A protein surface that mixes greasy side chains with amides and charges poses a double problem: a binder must cover the nonpolar parts closely while giving any polar group it buries a substitute for water. Here that surface belongs to a SPOR domain-containing protein from Cytophagales, and the binder is a helical minibinder of 63 residues. All structures and binding outcomes described here come from computation, not measurement.

The target sequence, which may be one domain of the protein: MNLLMKNIFLPLALMVSISISSFAQMTKAEEKEWAHKIKSLTPASYKQLVEDKSALENQVNNLKQENDVLKAQVSDLNSKLKEAQASQEAKKVTSSGTTVPANEMAAKGVVYKVQIGAFKNKDLSKYFNNNKNFSGEVDADGTKKYTLGAFPSYWEADNFKKYLREMGVSDAWVVAYKDGKRIELKDALEGTL

The starting binder: QDELDRRLETFREGLERFERRFEEAVKEVGGLDPEEIRRIFASFEYQRSIFEVYRQIFPDLFQ

The predicted pose of the binder on its target:
Amino acid sequence: MNLLMKNIFLPLALMVSISISSFAQMTKAEEKEWAHKIKSLTPASYKQLVEDKSALENQVNNLKQENDVLKAQVSDLNSKLKEAQASQEAKKVTSSGTTVPANEMAAKGVVYKVQIGAFKNKDLSKYFNNNKNFSGEVDADGTKKYTLGAFPSYWEADNFKKYLREMGVSDAWVVAYKDGKRIELKDALEGTL
Amino acid sequence: QDELDRRLETFREGLERFERRFEEAVKEVGGLDPEEIRRIFASFEYQRSIFEVYRQIFPDLFQ
């Protein structure tokens, strides 16, 4: 077991608990195991572990505060967007969802998606009906390929792919469709420029 | 179990970065016209909705 696994990084409580009764609450086996782990620590390495933990806790708290600020700003922007939409019954300006002037790809019937996986034995088709942003197709060899999203431009799909990779889909990559048929990415990009 | 927990933590960390990027974009909307603001908001909401789909399929991906 690694000393740094999050569920093993128990506060042995040398810094949190100065009470002998805290140590007495451990089982004999647990006490012996932790005594052995302490012998492998130096004062310097223990100090660094405590400081690293404290720094990570501070980072988590800062991110939580930033998240709360972002949620409030999203709510404010959503209110402003709804106000603008209500004042504009000519929904032609907003009907594209993405801006039409900046996206020449949509005008050519090309759609970009991000492939998240290819499986022989996983059938995820039950998620299609309630999630139009999730789709898949079956190759001639029976491989099931699944995609997320539908983006009118390559850069939007590529940007989404980068976030998705940070979320643990390290194999995510952009694929292109024209008129519902998968095409080579290079052909989609050449056709746009 | 332990793999699922690690993957969930990776997802949460990635989502936190995504939300921070949105906050940065929101700070940059000052001086943009309403159509550009609409595009930025719609883009982030669309991506967030897709991340929710990924979260829903998560257990079946890693069984």
């Amino acid at each position: 077991m690694n000393l740094l696994m999050k569920n093993i990084f128990l506060p042995l409580a040398l810094m949190v608990s100065i009470s002998i009764s805290s140590f007495a609450q451990m089982t004999k086996a647990e006490e012996k195991e932790w005594a052995h782990k302490i012998k492998s620590l130096t004062p310097a390495s223990y100090k660094q572990l405590v400081e690293d933990k404290s720094a990570l806790e501070n980072q988590v708290n800062n991110l939580k505060q930033e998240n709360d600020v972002l949620k409030a700003q999203v709510s404010d922007l959503n209110s402003k967007l709804k106000e603008a939409q209500a004042s504009q019954e000519a929904k032609k300006v907003t009907s594209s969802g993405t801006t039409v002037p900046a996206n020449e790809m949509a005008a050519k019937g090309v759609v970009y998606k991000v492939q998240i996986g290819a499986f022989k034995n996983k059938d995820l088709s039950k998620y299609f009906n309630n999630n139009k942003n999730f789709s898949g197709e079956v190759d001639a060899d029976g491989t099931k390929k699944y995609t997320l999203g539908a983006f009118p431009s390559y850069w939007e799909a590529d940007n989404f792919k980068k976030y998705l990779r940070e979320m643990g889909v390290s194999d995510a990559w952009v694929v292109a469709y024209k008129d519902g048929k998968r095409i080579e990415l290079k052909d989609a990009l050449e056709g746009t420029l | 179990q332990d793999e699922l927990d690690r993957r969930l933590e990776t997802f949460r960390e990635g989502l936190e970065r995504f939300e921070r990027r949105f906050e940065e974009a929101v700070k940059e909307v000052g001086g943009l016209d309403p159509e550009e603001i609409r595009r930025i908001f719609a883009s982030f909401e669309y991506q967030r909705s897709i991340f929710e789909v990924y979260r829903q399929i998560f257990p079946d991906l890693f069984q």

At the start, the binder meets the target through its second helix and the loop after it. Binder I50 rests on target F160, V53 on target L148, Y54 on target L148 and L164, and I57 on target Y127 and F134. Binder Q56 hydrogen-bonds to target N131, while D60 forms a salt bridge with target K126 and a hydrogen bond with target Y127. Each trial mutates the working design, meaning the best so far, and is compared with it.

Trial 1 makes F41M and I57L, and the variant is predicted to bind far more weakly. Binder F41 has no steady target contact, whereas I57 lies against two target rings. Leucine branches farther from the backbone than isoleucine and may fit them poorly, or losing the F41 ring may disturb the binder's fold. The variant cannot be placed reliably on the target, so neither idea can be checked, and both mutations are dropped.

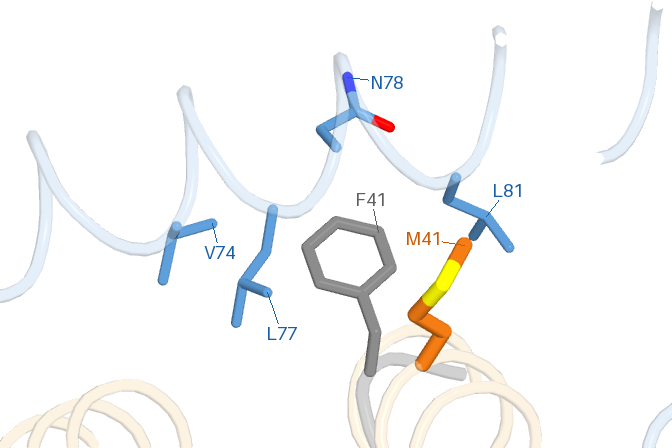
F41M is shown with target V74, L77, N78 and L81, with the old side chain in gray, the new one in orange and target residues in blue. Throughout, dashed lines are the polar contacts of just the one model drawn; the discussion ignores those that don't recur across predictions.

Trial 2 pairs F18L with Y54H, and computed binding goes down sharply. Binder F18, in the first helix, has no regular target partner at this stage. Histidine at 54 is smaller and more polar than tyrosine, so it plausibly suits target L148 and L164 less well. No dependable complex emerges to show which change matters, and the starting design stays.

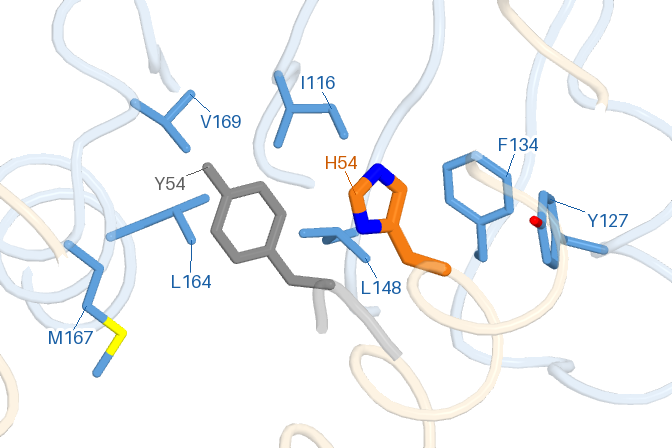
Y54H is shown among target residues including I116, L148, L164 and V169.

Trial 3 combines E36L, I37Y and L61I, which together are expected to help. Binder positions 36 and 37, in the second helix, make no lasting target contact before or after. In the end loop, I61 lies against target F119 and makes a backbone hydrogen bond to target K122, where L61 had no steady partner. That extra anchor may matter, but the binder also sits differently on the target, so no single mutation earns the credit. All three enter the working design.

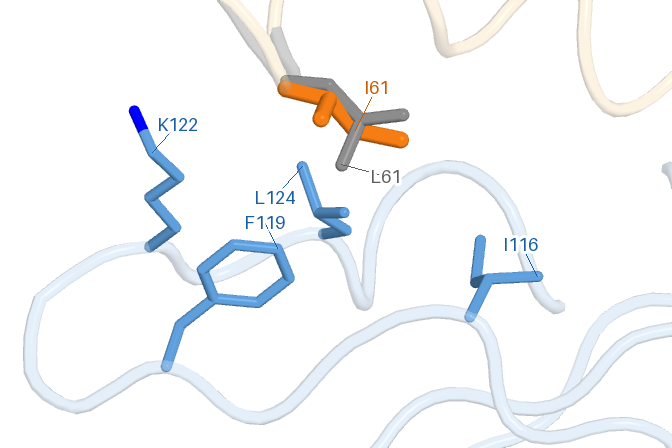
L61I is shown with target I116, F119, K122 and L124.

With R21D and D60E in trial 4, computed binding goes up. Binder R21, in the first helix, touches target Y163 and pairs with target E166; aspartate gives up the salt bridge but adds a hydrogen bond to Y163. At binder position 60, glutamate keeps the links to target K126 and Y127, trades packing against Y127 for target L124, and adds a backbone hydrogen bond to target K122. Its extra methylene may give the loop a more comfortable reach. Both mutations are carried forward.

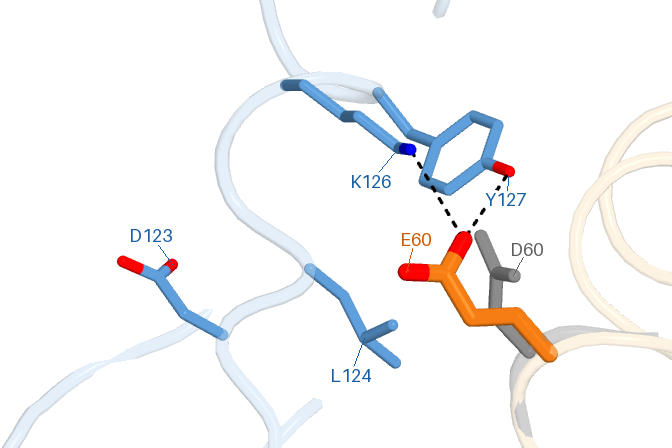
D60E is shown beside target D123, L124, K126 and Y127.

Trial 5 introduces F18T, Y46I and F51M, a set expected to hurt greatly. In the working design, binder F18 now touches target Y163. On the second helix, Y46 lies against target F151 and hydrogen-bonds to target N133 and the A150 backbone, while F51 nestles among target F160, Y163, L164 and M167. Removing these rings probably costs broad nonpolar contact, and an isoleucine side chain cannot make hydrogen bonds. The variant has no trustworthy bound arrangement and is discarded.

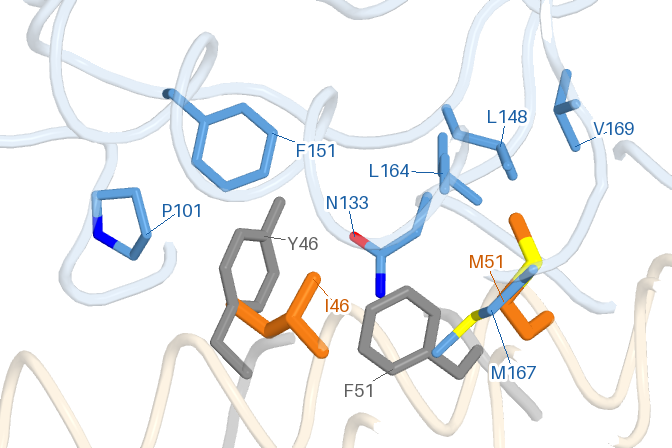
F51M and Y46I are shown with target residues including N133, F151, L164 and M167.

Trial 6 makes V53I alone, and the design is predicted to bind more tightly. Binder V53 by now touches target N131, F134 and L148; isoleucine keeps these and also reaches target N133. Although binder I50 loses its contact with target F151, the added carbon appears to fill spare room while preserving valine's branched shape. I53 joins the working design.

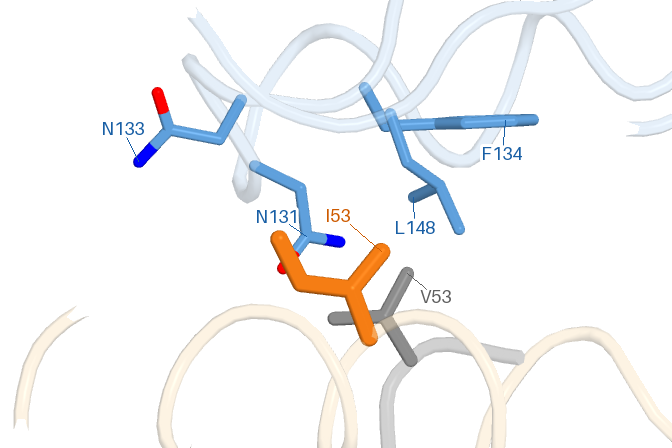
V53I is shown with target N131, N133, F134 and L148.

Trial 7 tests Q47L, and computed binding falls steeply. Binder Q47, in the second helix, leans on target F160, so a hydrophobic replacement might look natural. Yet with leucine, where the binder sits becomes uncertain. Glutamine's longer, slimmer shape or its polar tip may be needed, though its known contact does not explain so large a loss. Q47 stays.

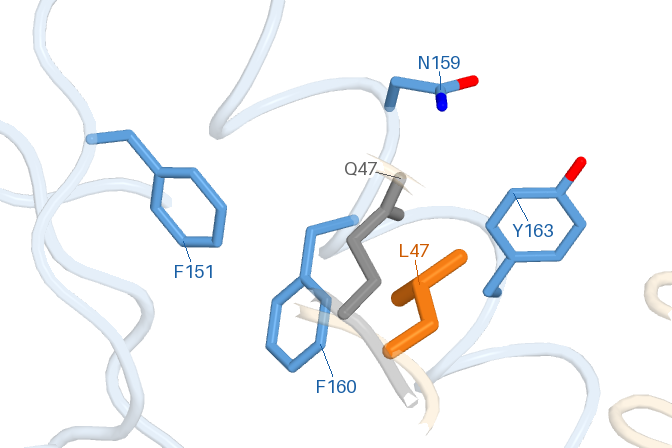
Q47L is shown near target F151, N159, F160 and Y163.

In trial 8, L15V and Y54S give a variant predicted to bind much more weakly. In the first helix, V15 touches target M167 as L15 does. Binder Y54 spans target I116, L148 and V169, but serine only grazes L148. The binder shifts and, despite some new contacts, its I53 leaves target F134 and L148 and its F51 leaves target Y163. A reasonable inference is that serine is too small to cover this nonpolar patch. Neither mutation is kept.

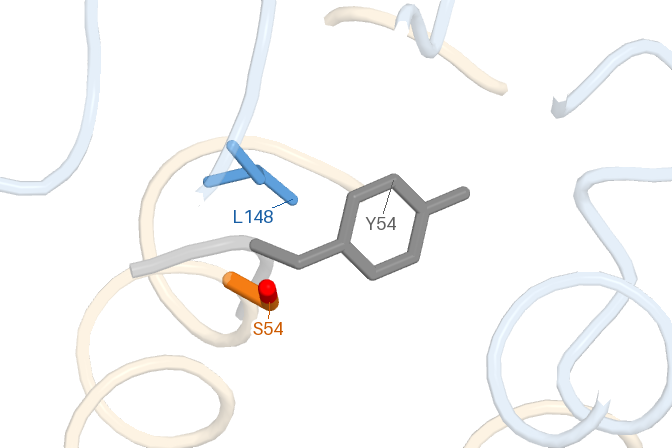
Y54S is shown with target L148.

Trial 9 brings L32S and I50L, and computed binding rises. Binder position 32, in the loop between the helices, has no steady target partner with either residue. Leucine at 50 retains isoleucine's contacts with target N133, L148, G149 and F160 and adds F151, suggesting that its branching fits this hollow better. As the binder shifts, its F58 gains target L124 and its I53 loses target N133. The pair is adopted.

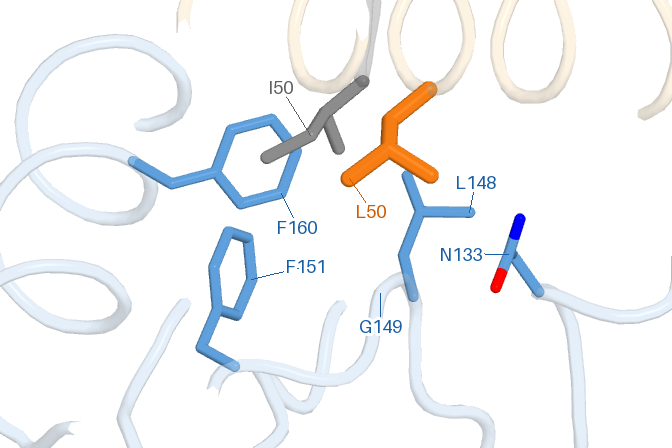
I50L is shown amid target N133, L148, G149, F151 and F160.

Trial 10 makes R17I, Y46Q and Y54M, which are expected to hurt. Binder R17, in the first helix, forms a salt bridge with target E166, which isoleucine merely brushes. Q46 loses the tyrosine's hydrogen bonds and hardly reaches target A150 and F151. M54 keeps target V169 but exchanges I116 for L148. The binder moves, and any of these losses could contribute, so the working design stands.

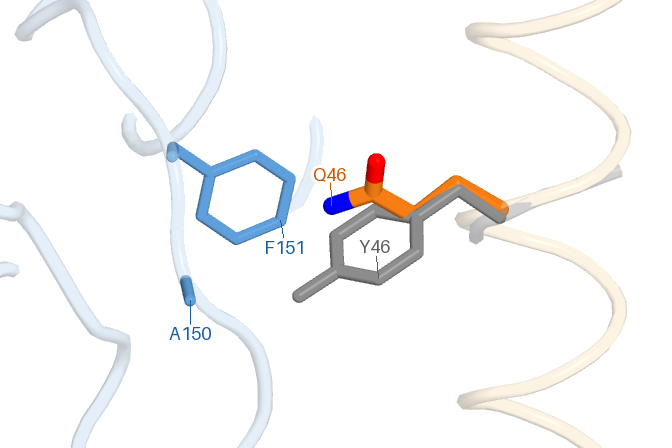
Y46Q is shown beside target A150 and F151.

Trial 11 tries F22Y and Q63S, and computed binding is about the same. Neither binder position, one in the first helix and one at the chain's end, holds a target contact before or after, which fits the lack of effect. The mutations are not retained.

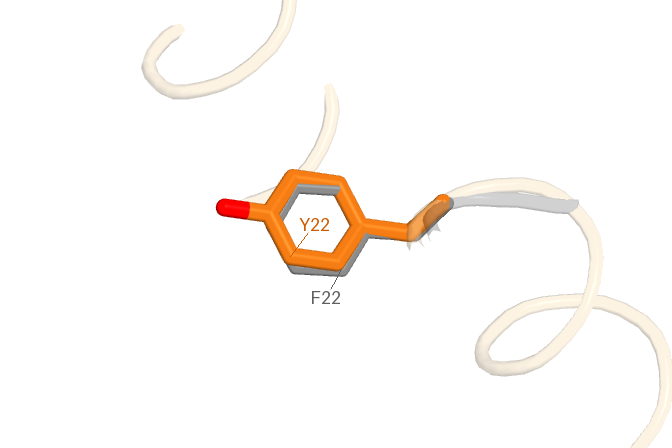
F22Y is shown, with no target residue near enough to draw.

For T10I and I40L in trial 12, the prediction is weaker binding. Binder residue 10, in the first helix, touches target M167 either way, and residue 40, in the second, has no steady target contact. The differences appear farther off as the binder shifts: its F58 leaves target F119 and L124, and its E60 moves its salt bridge from target K122 to K126. Contacts at the mutated sites do not explain the decline, and the pair is dropped.

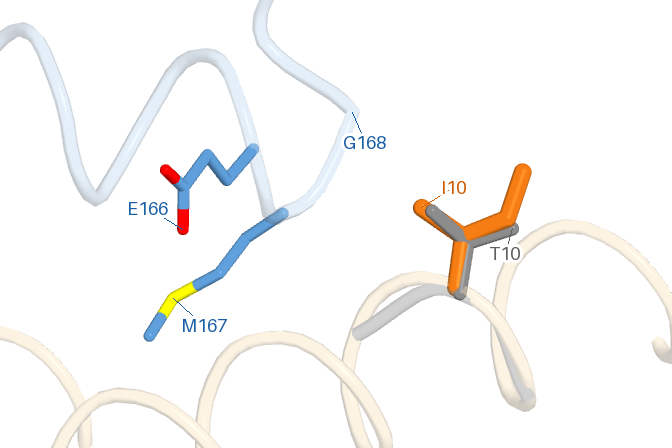
T10I is shown with target E166, M167 and G168.

Trial 13 makes F18Y and I57V, and computed binding drops a long way. Binder Y18 still meets target Y163, and V57 still meets target Y127 and F134, but the binder shifts and its F58 again loses its partners. Valine may fill the space less snugly, or the new hydroxyl may be awkward to accommodate. The contacts alone do not account for the size of the effect. The working design is unchanged.

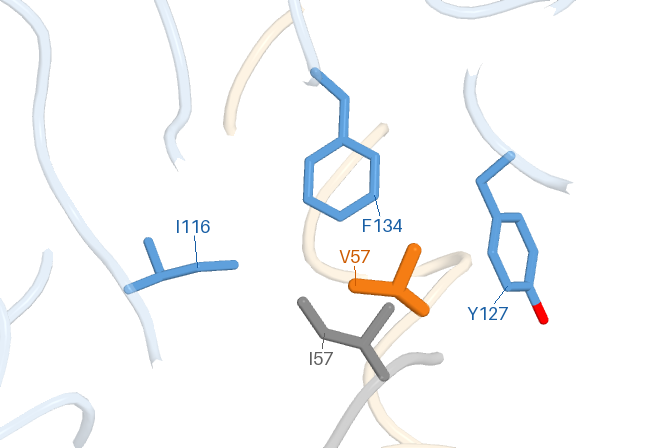
I57V is shown with target I116, Y127 and F134.

Trial 14 combines F22Y, I40L and S43E, and the result is predicted to bind more weakly. Binder residues 22 and 40 remain without steady target contacts. S43, in the second helix, also has none, but glutamate there brings a negative charge close to target E156. Repulsion is a plausible cost, although I40L and the loss of binder F58's contacts are both shared with trial 12. None of the three is kept.

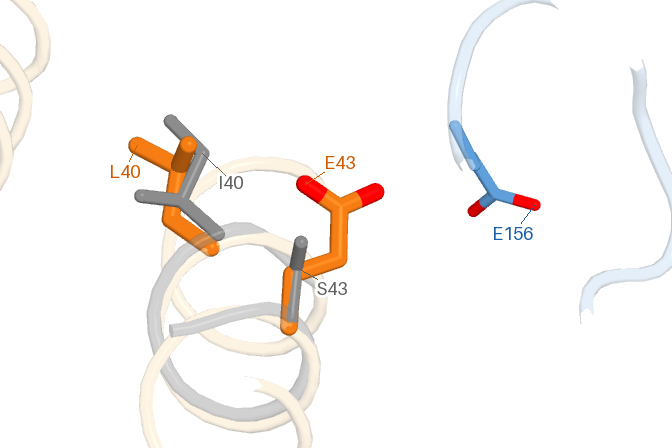
S43E and I40L are shown with target E156.

In trial 15, R39Q and F58N are expected to hurt. Binder R39, in the second helix, only skims target Q85, and glutamine loses even that. In the end loop, F58 lies against target F119 and L124, while the small, polar asparagine engages neither. The missing ring seems the likelier cause, though the binder also shifts and its Y54 loses target I116. Both mutations are set aside.

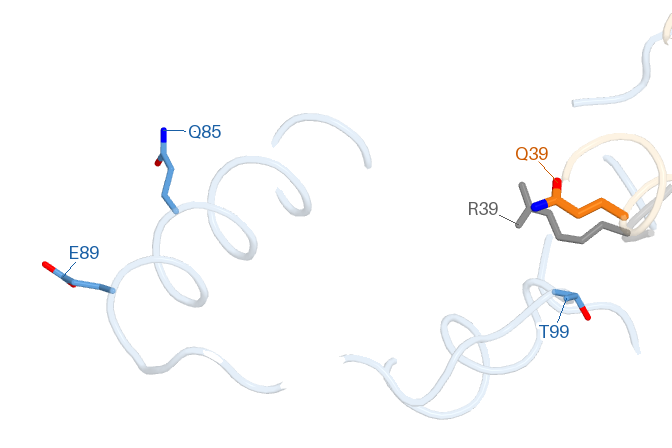
R39Q is shown near target Q85, E89 and T99.

Trial 16 makes E28A and Q56E, leaving predicted binding essentially level. Binder position 28, in the first helix, has no regular target partner in either form. E56 preserves the hydrogen bond to target N131 and adds contact with target Y127, suggesting that either an amide or a carboxylate can serve here. The working design stays as it is.

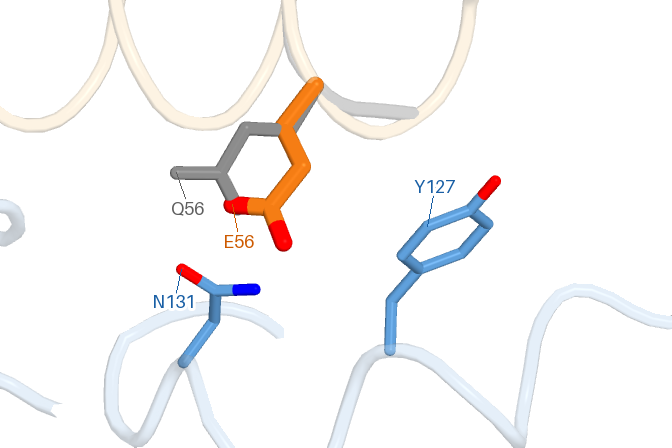
Q56E is shown with target Y127 and N131.

Trial 17 tests L15S, and computed binding hardly changes. Binder L15 rests on target M167, whereas serine scarcely reaches it and the binder shifts. That contact therefore seems dispensable, which strengthens the suspicion that Y54S drives the loss in trial 8. With no gain, L15 remains.

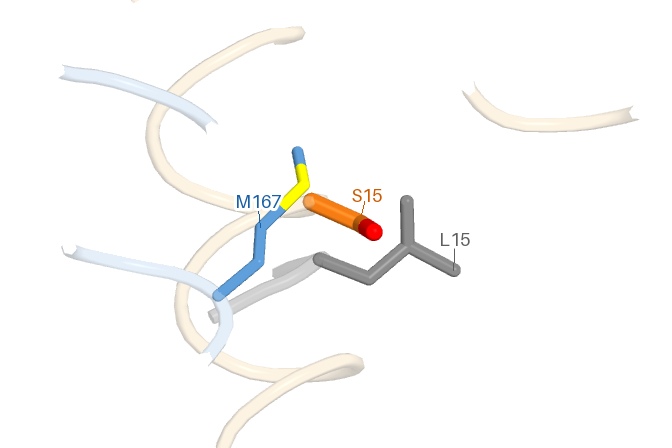
L15S is shown beside target M167.

The best design overall is the one from trial 9, carrying R21D, L32S, E36L, I37Y, I50L, V53I, D60E and L61I. It is predicted to bind far more tightly than the starting binder, and its interface is modelled with confidence.

Its sequence: QDELDRRLETFREGLERFERDFEEAVKEVGGSDPELYRRIFASFEYQRSLFEIYRQIFPEIFQ

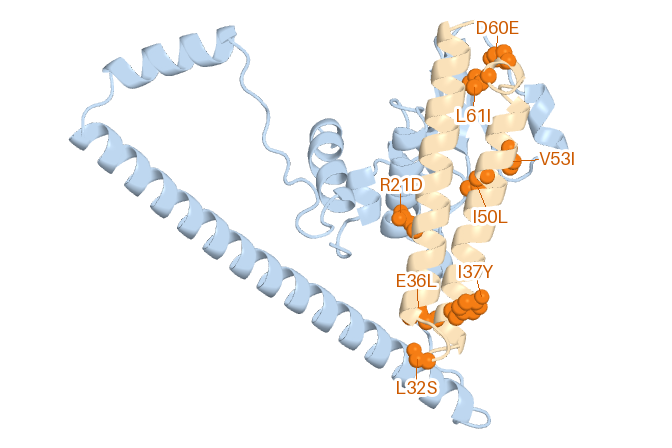
The whole final complex is shown with the target in pale blue, the binder in pale orange and side chains that differ from the start as orange spheres.

For this target, the predictions favor a second helix with closely fitted hydrophobic side chains: leucine at binder position 50 against target L148, F151 and F160, isoleucine at 53 against target F134 and L148, and isoleucine at 57 against target Y127 and F134. Of these, only I53 has its benefit isolated. Around them, the favored binder residues are aromatic: F18 on target Y163, Y46 by target N133 and F151, F51 among target F160, Y163, L164 and M167, Y54 on target I116 and V169, and F58 on target F119 and L124. The evidence for these rings comes from combined mutations.

The predictions also favor keeping binder Q47 against target F160, with polar partners at the rim: binder R17 for target E166, D21 for target Y163, glutamine or glutamate at 56 for target N131, and E60 for a nearby target lysine. They argue against shrinking the interface rings, against leucine at 47 and, more tentatively, against a negative charge near target E156.